The starting design was a nanobody that sat against the protein component of ribonuclease P from Eubacteriales, using its three CDR loops and part of its framework to cover a helix and the neighbouring strands. All structures and outcomes here were computed rather than measured, with each effect on binding inferred from a predicted complex and the rating of its interface.

Target sequence: MKFTTSLKKNHEFKRVYTRGKSVASSHVVLYCLKNGYNANRLGITVGSKVGNAVIRNRVRRRLKEIYRISEDMFSKGWDLVLVSRVRAGEADFKEIRSDFLQVAAKLGLVKQPGLKKEC

Starting nanobody: QVQLVESGGGLVQPGGSLRLSCAASGSDFRLRMMGWYRQAPGEQRESVASMTDFDMTFYADSVKGRFTISRDNAKNTVALQMNSLKPEDTAVYYCHAVWGRGGRNKEYWGQGTQVTVSS

A model of the two together, with the target as the first chain:
């Protein structure tokens, strides 16, 4: 990743969940909170209801990859939490990616705005 | 206007158990986070446990393994199962909730319920 590091600490995740803006889709929910840095931080959460450890690890890797290939499109200065919904366990990569891009655009996180920012 | 109503506090011996409950009324929409804070006399209010509407949980280190948070998203209720209680757990426990829509968040607090752990 070029300008994104991991969210690591529990209180960083909680702050984003508590204070951040969010948009939900069928496969993912994206939370965002301004961080005041010239960089992004990404947390990925895959709940236990998504599946067993093998399924959850696959979904986590897919979410990380979807963000990584899209990173250049994102504005800097955001703490992000990307949450899988249960349906993501059985979805195609392209379906999850499509949902991710849609929620990111609705939050105003994509650099090429023809639209008002929601975050 | 969202109102939080707590129940389940009381006096219990060390090693005992209590279950706190909180219901949100006055709202038809799903709360993004519900949880519990506590405040002992002369101390700052601290987070105890929180749960998102996507089943992500947060626990204070001092209660991890002893307390379990759960919620019913359809009814906007949250419960805290407190096991292996210690005198250090004595405090007023406050229900906390976060409502969020688009770019706006509101926090709501209950009036508190007393938990006393004493011989």
């Amino acid at each position: 990743m070029k300008f994104t590091t991991s969210l690591k600490k529990n209180h960083e995740f909680k702050r984003v969940y508590t204070r951040g803006k969010s948009v939900a889709s069928s496969h993912v929910v994206l939370y965002c909170l301004k961080n005041g840095y010239n960089a992004n931080r990404l947390g990925i959460t895959v709940g236990s209801k998504v599946g067993n450890a093998v399924i959850r690890n696959r979904v986590r890797r897919r979410l990380k990859e979807i963000y990584r290939i899209s990173e250049d499109m994102f504005s800097k200065g955001w703490d992000l939490v990307l949450v899988s919904r249960v349906r993501a366990g059985e979805a195609d990569f392209k379906e999850i990616r499509s949902d991710f891009l849609q929620v990111a655009a609705k939050l105003g996180l994509v650099k090429q705005p023809g639209l008002k920012k929601e975050c | 206007q969202v109102q939080l109503v707590e129940s389940g506090g009381g006096l219990v011996q060390p090693g005992g158990s209590l279950r706190l409950s909180c219901a949100a009324s006055g709202s038809d929409f799903r709360l993004r986070m519900m949880g519990w804070y506590r405040q002992a006399p002369g101390e700052q209010r601290e987070s105890v446990a929180s749960m998102t509407d996507f089943d992500m949980t947060f626990y204070a280190d001092s209660v991890k393994g002893r307390f379990t948070i759960s919620r019913d998203n359809a009814k906007n209720t949250v419960a805290l199962q407190m096991n292996s209680l210690k005198p250090e757990d004595t405090a007023v426990y406050y229900c906390h909730a976060v409502w969020g829509r688009g770019g706006r968040n509101k926090e709501y607090w209950g009036q508190g319920t007393q938990v006393t752990v004493s011989s």

Numbering is sequential along each chain and follows no antibody scheme. The nanobody's Met33, Thr52, Met56 and Phe58 gathered around target Tyr17, while framework residues Tyr37 and Ser47 hydrogen-bonded to target Lys14. From CDR3, Val98 and Glu107 rested against target Thr18. Nanobody Arg32 and Asn105 hydrogen-bonded to the target backbone where the helix ended. Elsewhere, Phe54 of CDR2 lay on target Val29, Val83 and Arg85, and its neighbour Asp55 formed a salt bridge with target Lys49. Each candidate was made from the parent sequence, meaning the best design up to that point, and compared with it.

The first mutation, Thr52Asn in CDR2, was predicted to be deleterious. Threonine had leaned against target Tyr17, and with asparagine the complex could not be modelled with confidence. Exchanging a methyl-bearing side chain for a polar amide probably gave the aromatic ring a poorer partner.

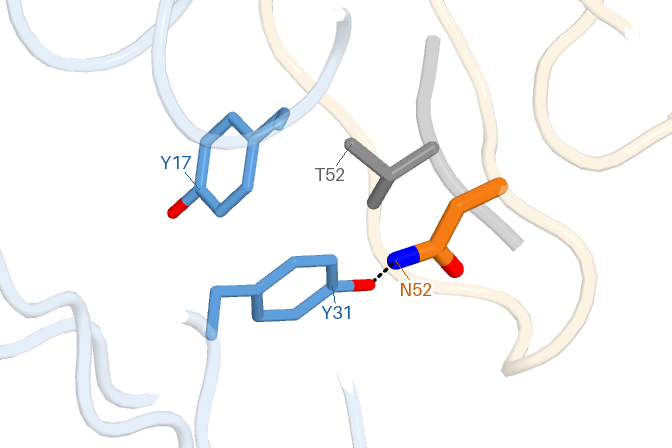
Thr52Asn beside target Tyr17 and Tyr31, with the old side chain in gray, the new one in orange and target residues in blue. Dashes in these pictures mark polar contacts in a single prediction; the discussion ignores those that don't recur across predictions.

Val98Tyr, in CDR3, also had a negative predicted effect. Valine had made a compact contact with target Thr18, whereas the tyrosine candidate had no reliable placement. The ring may have been too large for the space beside the helix.

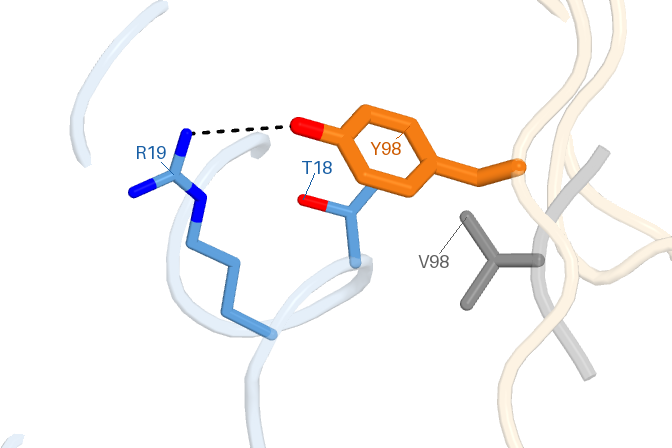
Val98Tyr with target Thr18 and Arg19.

Val98Asp was likewise predicted to be deleterious. No dependable model emerged to show what replaced the contact with target Thr18. Aspartate is close to valine in size, so the likelier difficulty was the cost of partly burying a negative charge.

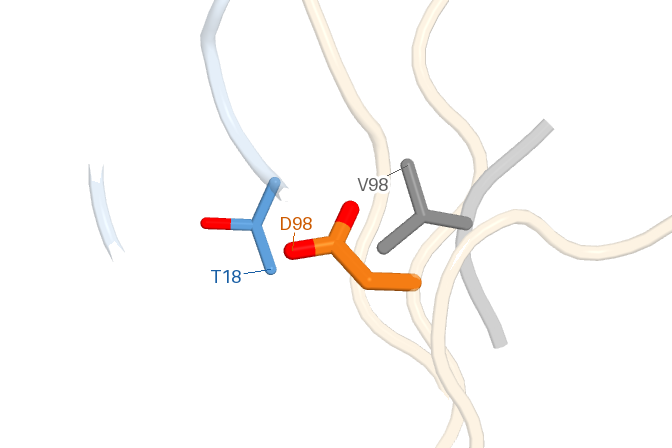
Val98Asp next to target Thr18.

In CDR1, Arg32Asn came out neutral in the prediction, and the parent sequence stayed as it was. Arginine had reached the backbone of target Gly20 with a hydrogen bond; the shorter asparagine only brushed target Ser22 and Tyr31. That bond apparently contributed little, perhaps because water could serve the backbone about as well.

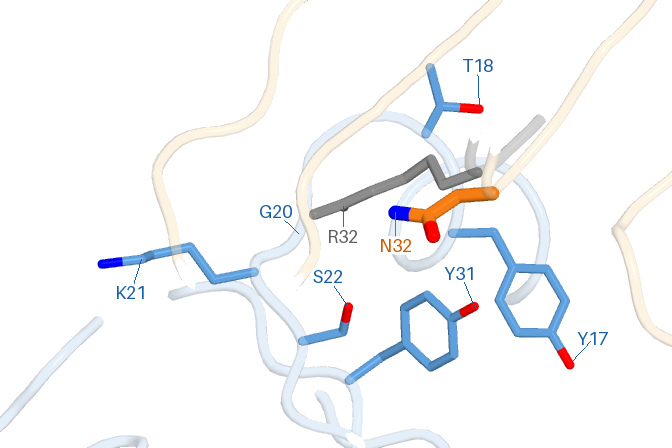
Arg32Asn among target Tyr17, Gly20, Ser22 and Tyr31.

The predicted effect of Phe58Tyr, in CDR2, was negative. Phenylalanine had lain along the target helix against Asn10, Phe13, Lys14 and Tyr17, and adding a hydroxyl left the docking uncertain. This suggested a snug site, with little room or no hydrogen-bonding partner at the tip of the ring.

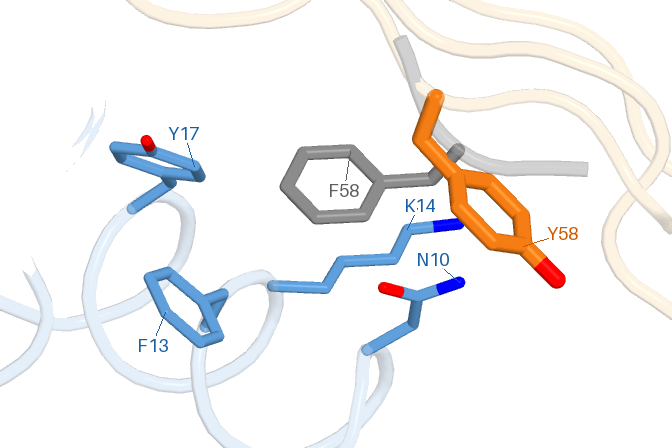
Phe58Tyr with target Asn10, Phe13, Lys14 and Tyr17.

Asn105Thr, in CDR3, was predicted to be neutral and was not kept. The amide's hydrogen bonds to the backbone of target Arg19 and Gly20 gave way to simple packing against Arg19. The new contact may have roughly repaid the loss, or the bonds may have been worth little to begin with.

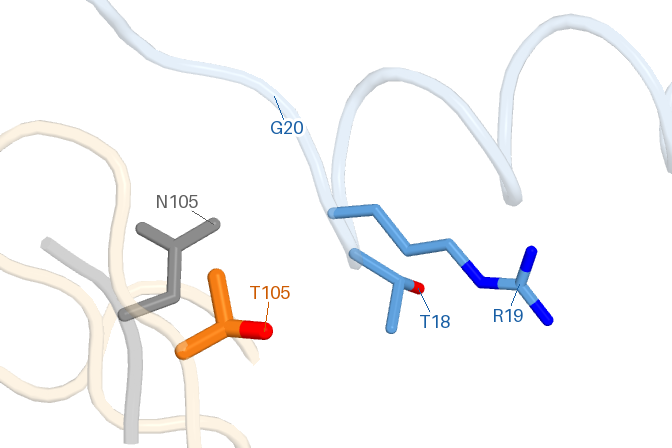
Asn105Thr near target Thr18, Arg19 and Gly20.

Phe58Ser had a negative predicted effect. It removed the ring that had spanned the target helix from Asn10 to Tyr17, and no trustworthy arrangement of the complex was found. A small, polar serine presumably left most of that surface uncovered.

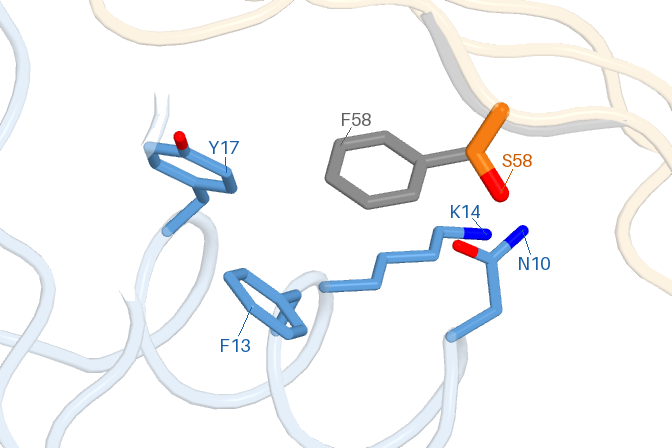
Phe58Ser laid onto the parent sequence's pose, with target Asn10, Phe13, Lys14 and Tyr17.

Back at position 52, Thr52Ala was predicted to be deleterious. The candidate could not be placed securely, but alanine was probably too short to maintain threonine's contact with target Tyr17. Taken with the asparagine result, this implied that the position needed nonpolar surface with enough reach to meet the ring.

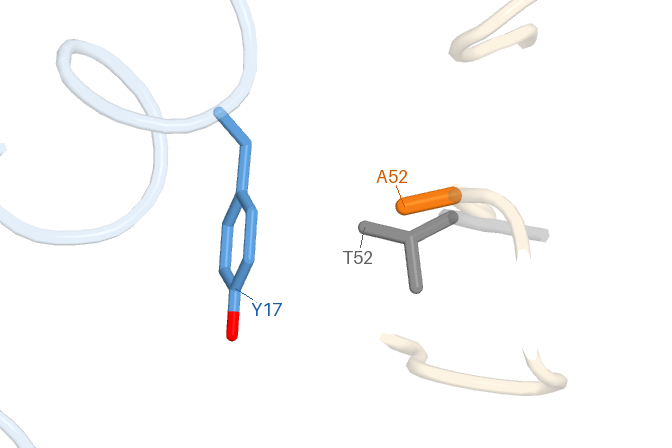
Thr52Ala beside target Tyr17.

Glu107His, in CDR3, was predicted to be beneficial. Glutamate had simply rested on target Thr18; histidine kept that packing and added a hydrogen bond to the same residue's backbone. An imidazole offers both a flat face and a hydrogen-bond donor, which a carboxylate lacks, and that combination plausibly suited the exposed carbonyls at the end of a helix. This candidate became the parent sequence.

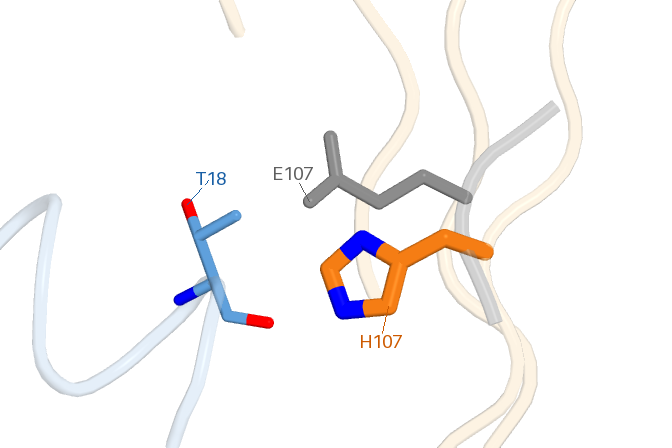
Glu107His with target Thr18.

On the His107 background, Phe58Asn had a strongly negative predicted effect. Where phenylalanine had fitted against target Phe13, Tyr17 and their helical neighbours, asparagine yielded no convincing complex. Its amide is planar, but was probably too small and too polar to stand in for a benzene ring.

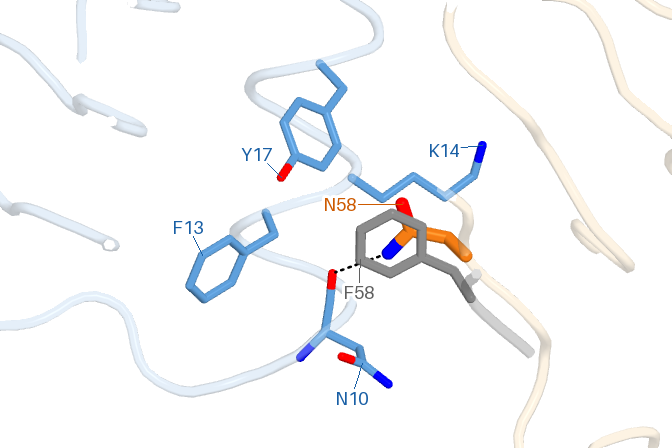
Phe58Asn with target Asn10, Phe13, Lys14 and Tyr17.

Phe58Arg, too, was predicted to be strongly deleterious. The aromatic contact with the helix was given up, and the nanobody's position became uncertain. Arginine had ample bulk, but it would have brought a flexible, positively charged chain to a largely nonpolar patch beside target Lys14.

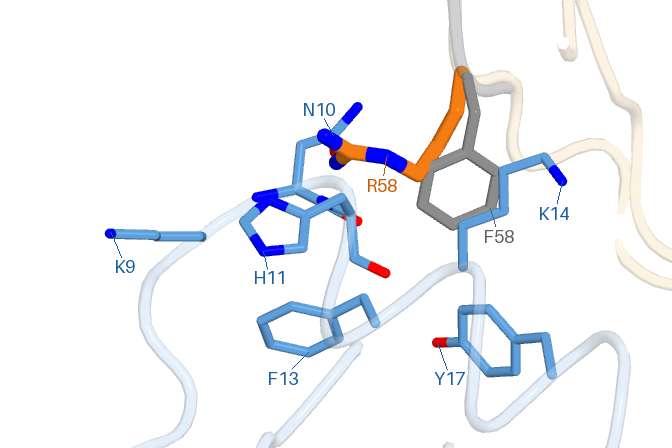
Phe58Arg laid onto the parent sequence's pose, with target Lys9, Asn10, His11, Phe13, Lys14 and Tyr17.

For Met56Leu, in CDR2, the predicted effect was large and negative. Methionine had touched target Tyr17 in the parent sequence, and the leucine candidate could not be docked reliably. Both residues are hydrophobic, so shape was the more plausible cause: a branched leucine may not have fitted where the slender methionine could bend into place.

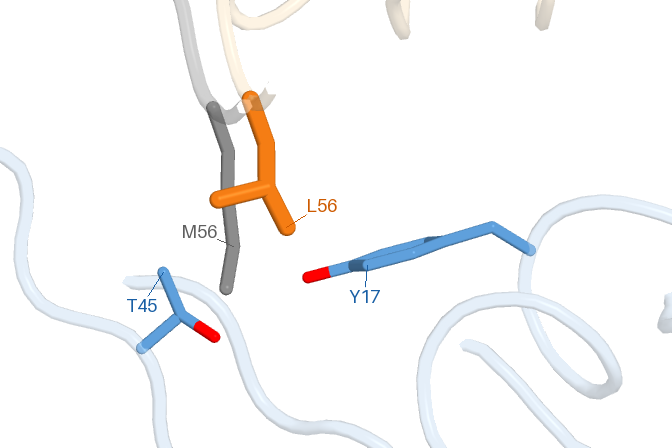
Met56Leu near target Tyr17 and Thr45.

Phe58Glu was predicted to be strongly deleterious. Although target Lys14 was among the residues the ring had covered, placing an acid there produced no credible complex. Any attraction to the lysine was presumably outweighed by lost packing and by the cost of stripping water from a carboxylate beside target Phe13 and Tyr17.

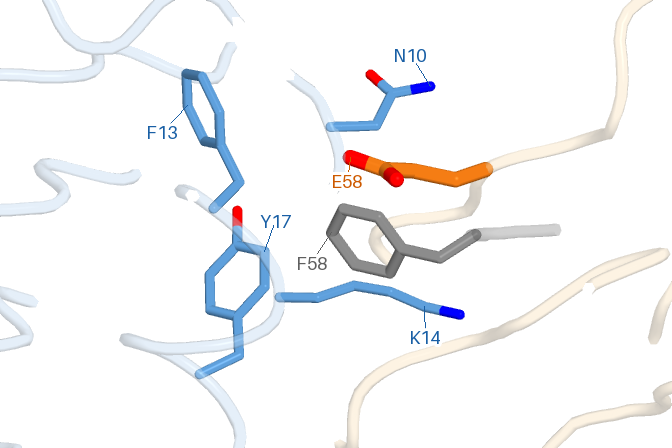
Phe58Glu with target Asn10, Phe13, Lys14 and Tyr17.

Phe58Tyr was then tried again, now alongside His107, and its predicted effect was strongly negative. Once more, a defined seat on the target helix gave way to an uncertain model. The same direction on both backgrounds argued that aromatic character alone was insufficient, and that the site preferred a ring without a polar tip.

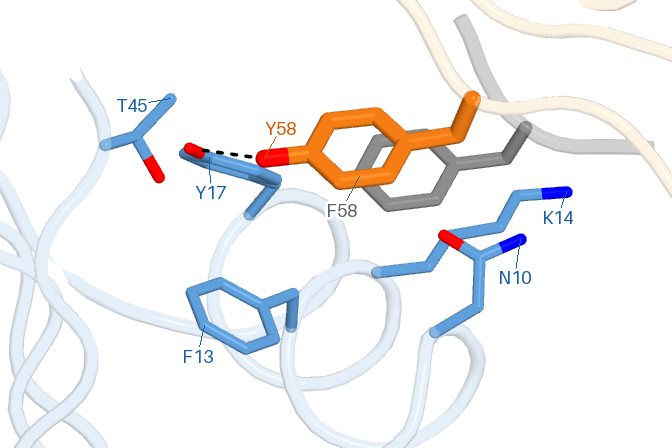
Phe58Tyr with target Asn10, Phe13, Lys14, Tyr17 and Thr45.

Val98Asn was predicted to be neutral, leaving the parent sequence unchanged. Valine's packing on target Thr18 dwindled to glancing contact with Tyr17 and Thr18, and elsewhere nanobody Arg30 came near the similarly charged target Arg85. Tolerance of asparagine suggested that the earlier aspartate had suffered from its charge and the tyrosine from its size, although those two were tested before His107 was present.

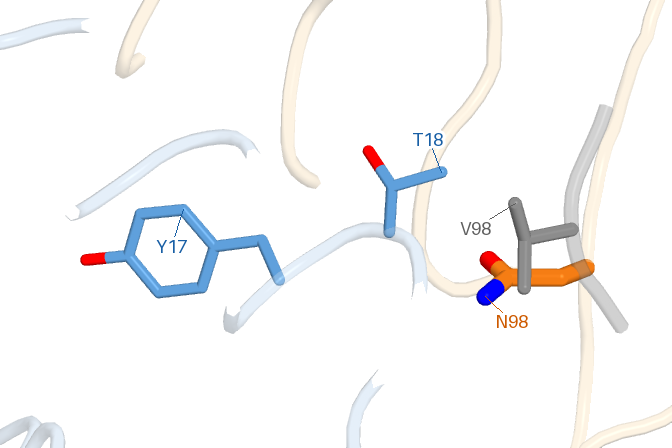
Val98Asn beside target Tyr17 and Thr18.

In CDR2, Asp55Trp had a strongly negative predicted effect. It eliminated the salt bridge to target Lys49, and the tryptophan could not be located with any assurance. Lost charge pairing, the bulk of an indole at a polar spot, or both could have been responsible.

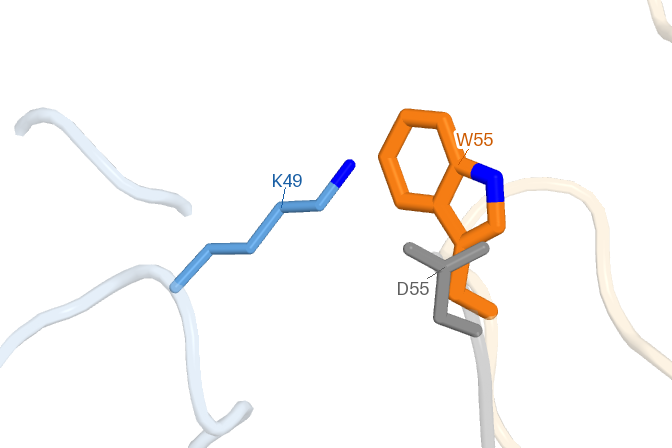
Asp55Trp with target Lys49.

Asp53Asn, in the same loop, was predicted to be beneficial and joined His107 in the parent sequence. Both the old and the new side chain merely grazed target Tyr31, and nanobody Met56 lost its packing on target Tyr17. The contacts therefore did not explain the gain, though removing a charge might have altered how the loop settled.

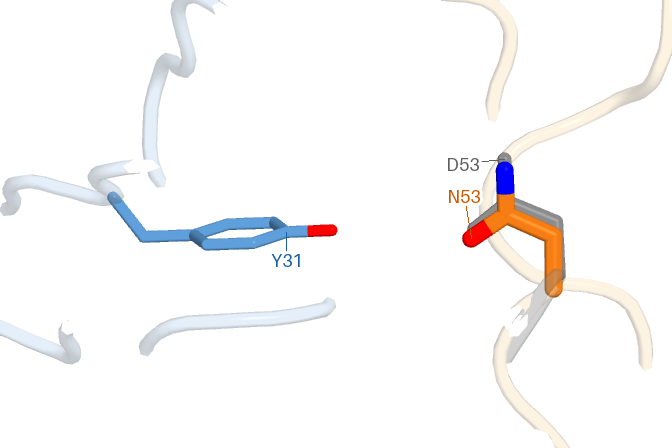
Asp53Asn near target Tyr31.

The predicted effect of Thr52Met was positive, and this mutation was also carried forward. Methionine preserved the contact with target Tyr17 and extended to target Tyr31. Around it, nanobody Met33 gained packing on target Thr18, while nanobody Phe54 gave up contact with Tyr31. A long, pliable, nonpolar side chain seemed able to bridge the tyrosines of helix and strand, supplying the reach and surface that alanine and asparagine had lacked.

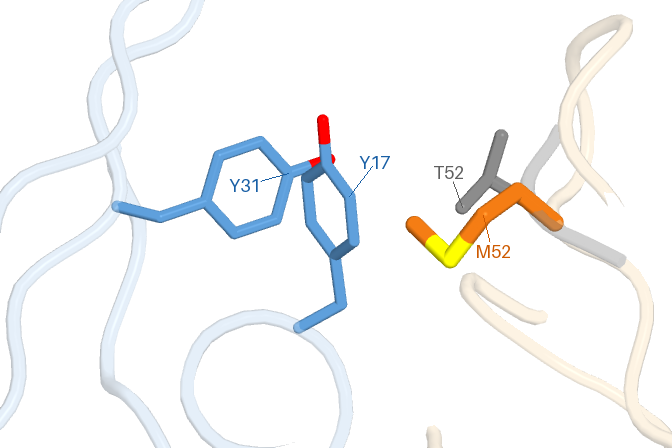
Thr52Met with target Tyr17 and Tyr31.

Gly100His, in CDR3, was predicted to be strongly deleterious and was dropped. Glycine had scarcely met target Ser22, whereas histidine lay against target Lys21, and nanobody Met56 picked up contact with target Thr45. These added contacts did not account for the decline. The loop may have needed glycine's backbone freedom, or its lack of a side chain, to approach the target strand.

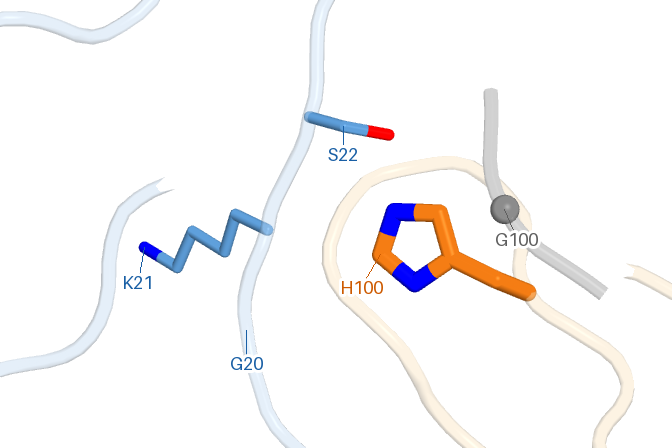
Gly100His beside target Gly20, Lys21 and Ser22.

The best design overall thus carried Thr52Met, Asp53Asn and Glu107His. It was predicted to be a large improvement on the starting nanobody, although confidence in its modelled interface was only moderate.

Final nanobody: QVQLVESGGGLVQPGGSLRLSCAASGSDFRLRMMGWYRQAPGEQRESVASMMNFDMTFYADSVKGRFTISRDNAKNTVALQMNSLKPEDTAVYYCHAVWGRGGRNKHYWGQGTQVTVSS

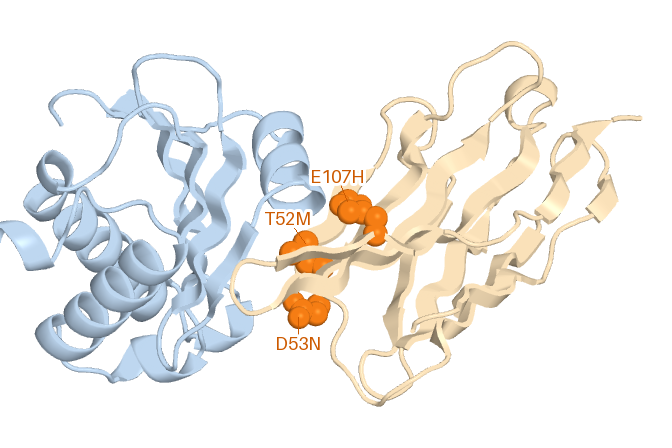
The whole final complex, with the target in pale blue, the nanobody in pale orange and the side chains of Met52, Asn53 and His107 as orange spheres.

Taken together, the predictions favored a binder that covered the target helix around Tyr17 with well-fitted nonpolar side chains. The clearest requirement was phenylalanine at nanobody position 58, where small, polar and charged replacements, and even tyrosine, were all deleterious. Position 52 did best with methionine reaching both target Tyr17 and Tyr31, accompanied by the nanobody's Met33 and Phe54, neither of which was varied. Methionine was also preferred to leucine at position 56, even though it was not among the main contacts of the final model.

Around that core, the predictions favored polar residues on the nanobody: histidine at 107 to engage target Thr18, asparagine over aspartate at 53, and aspartate over tryptophan at 55, where it ended up hydrogen-bonded to target Ser48. Nanobody Arg32 and Asn105 bonded to the target backbone, but each tolerated the substitution tried. The changes to avoid, as modelled, were replacing Phe58, shortening position 52 or making it more polar, putting a large ring or a negative charge at 98, and trading the glycine at 100 for a bulky side chain such as histidine.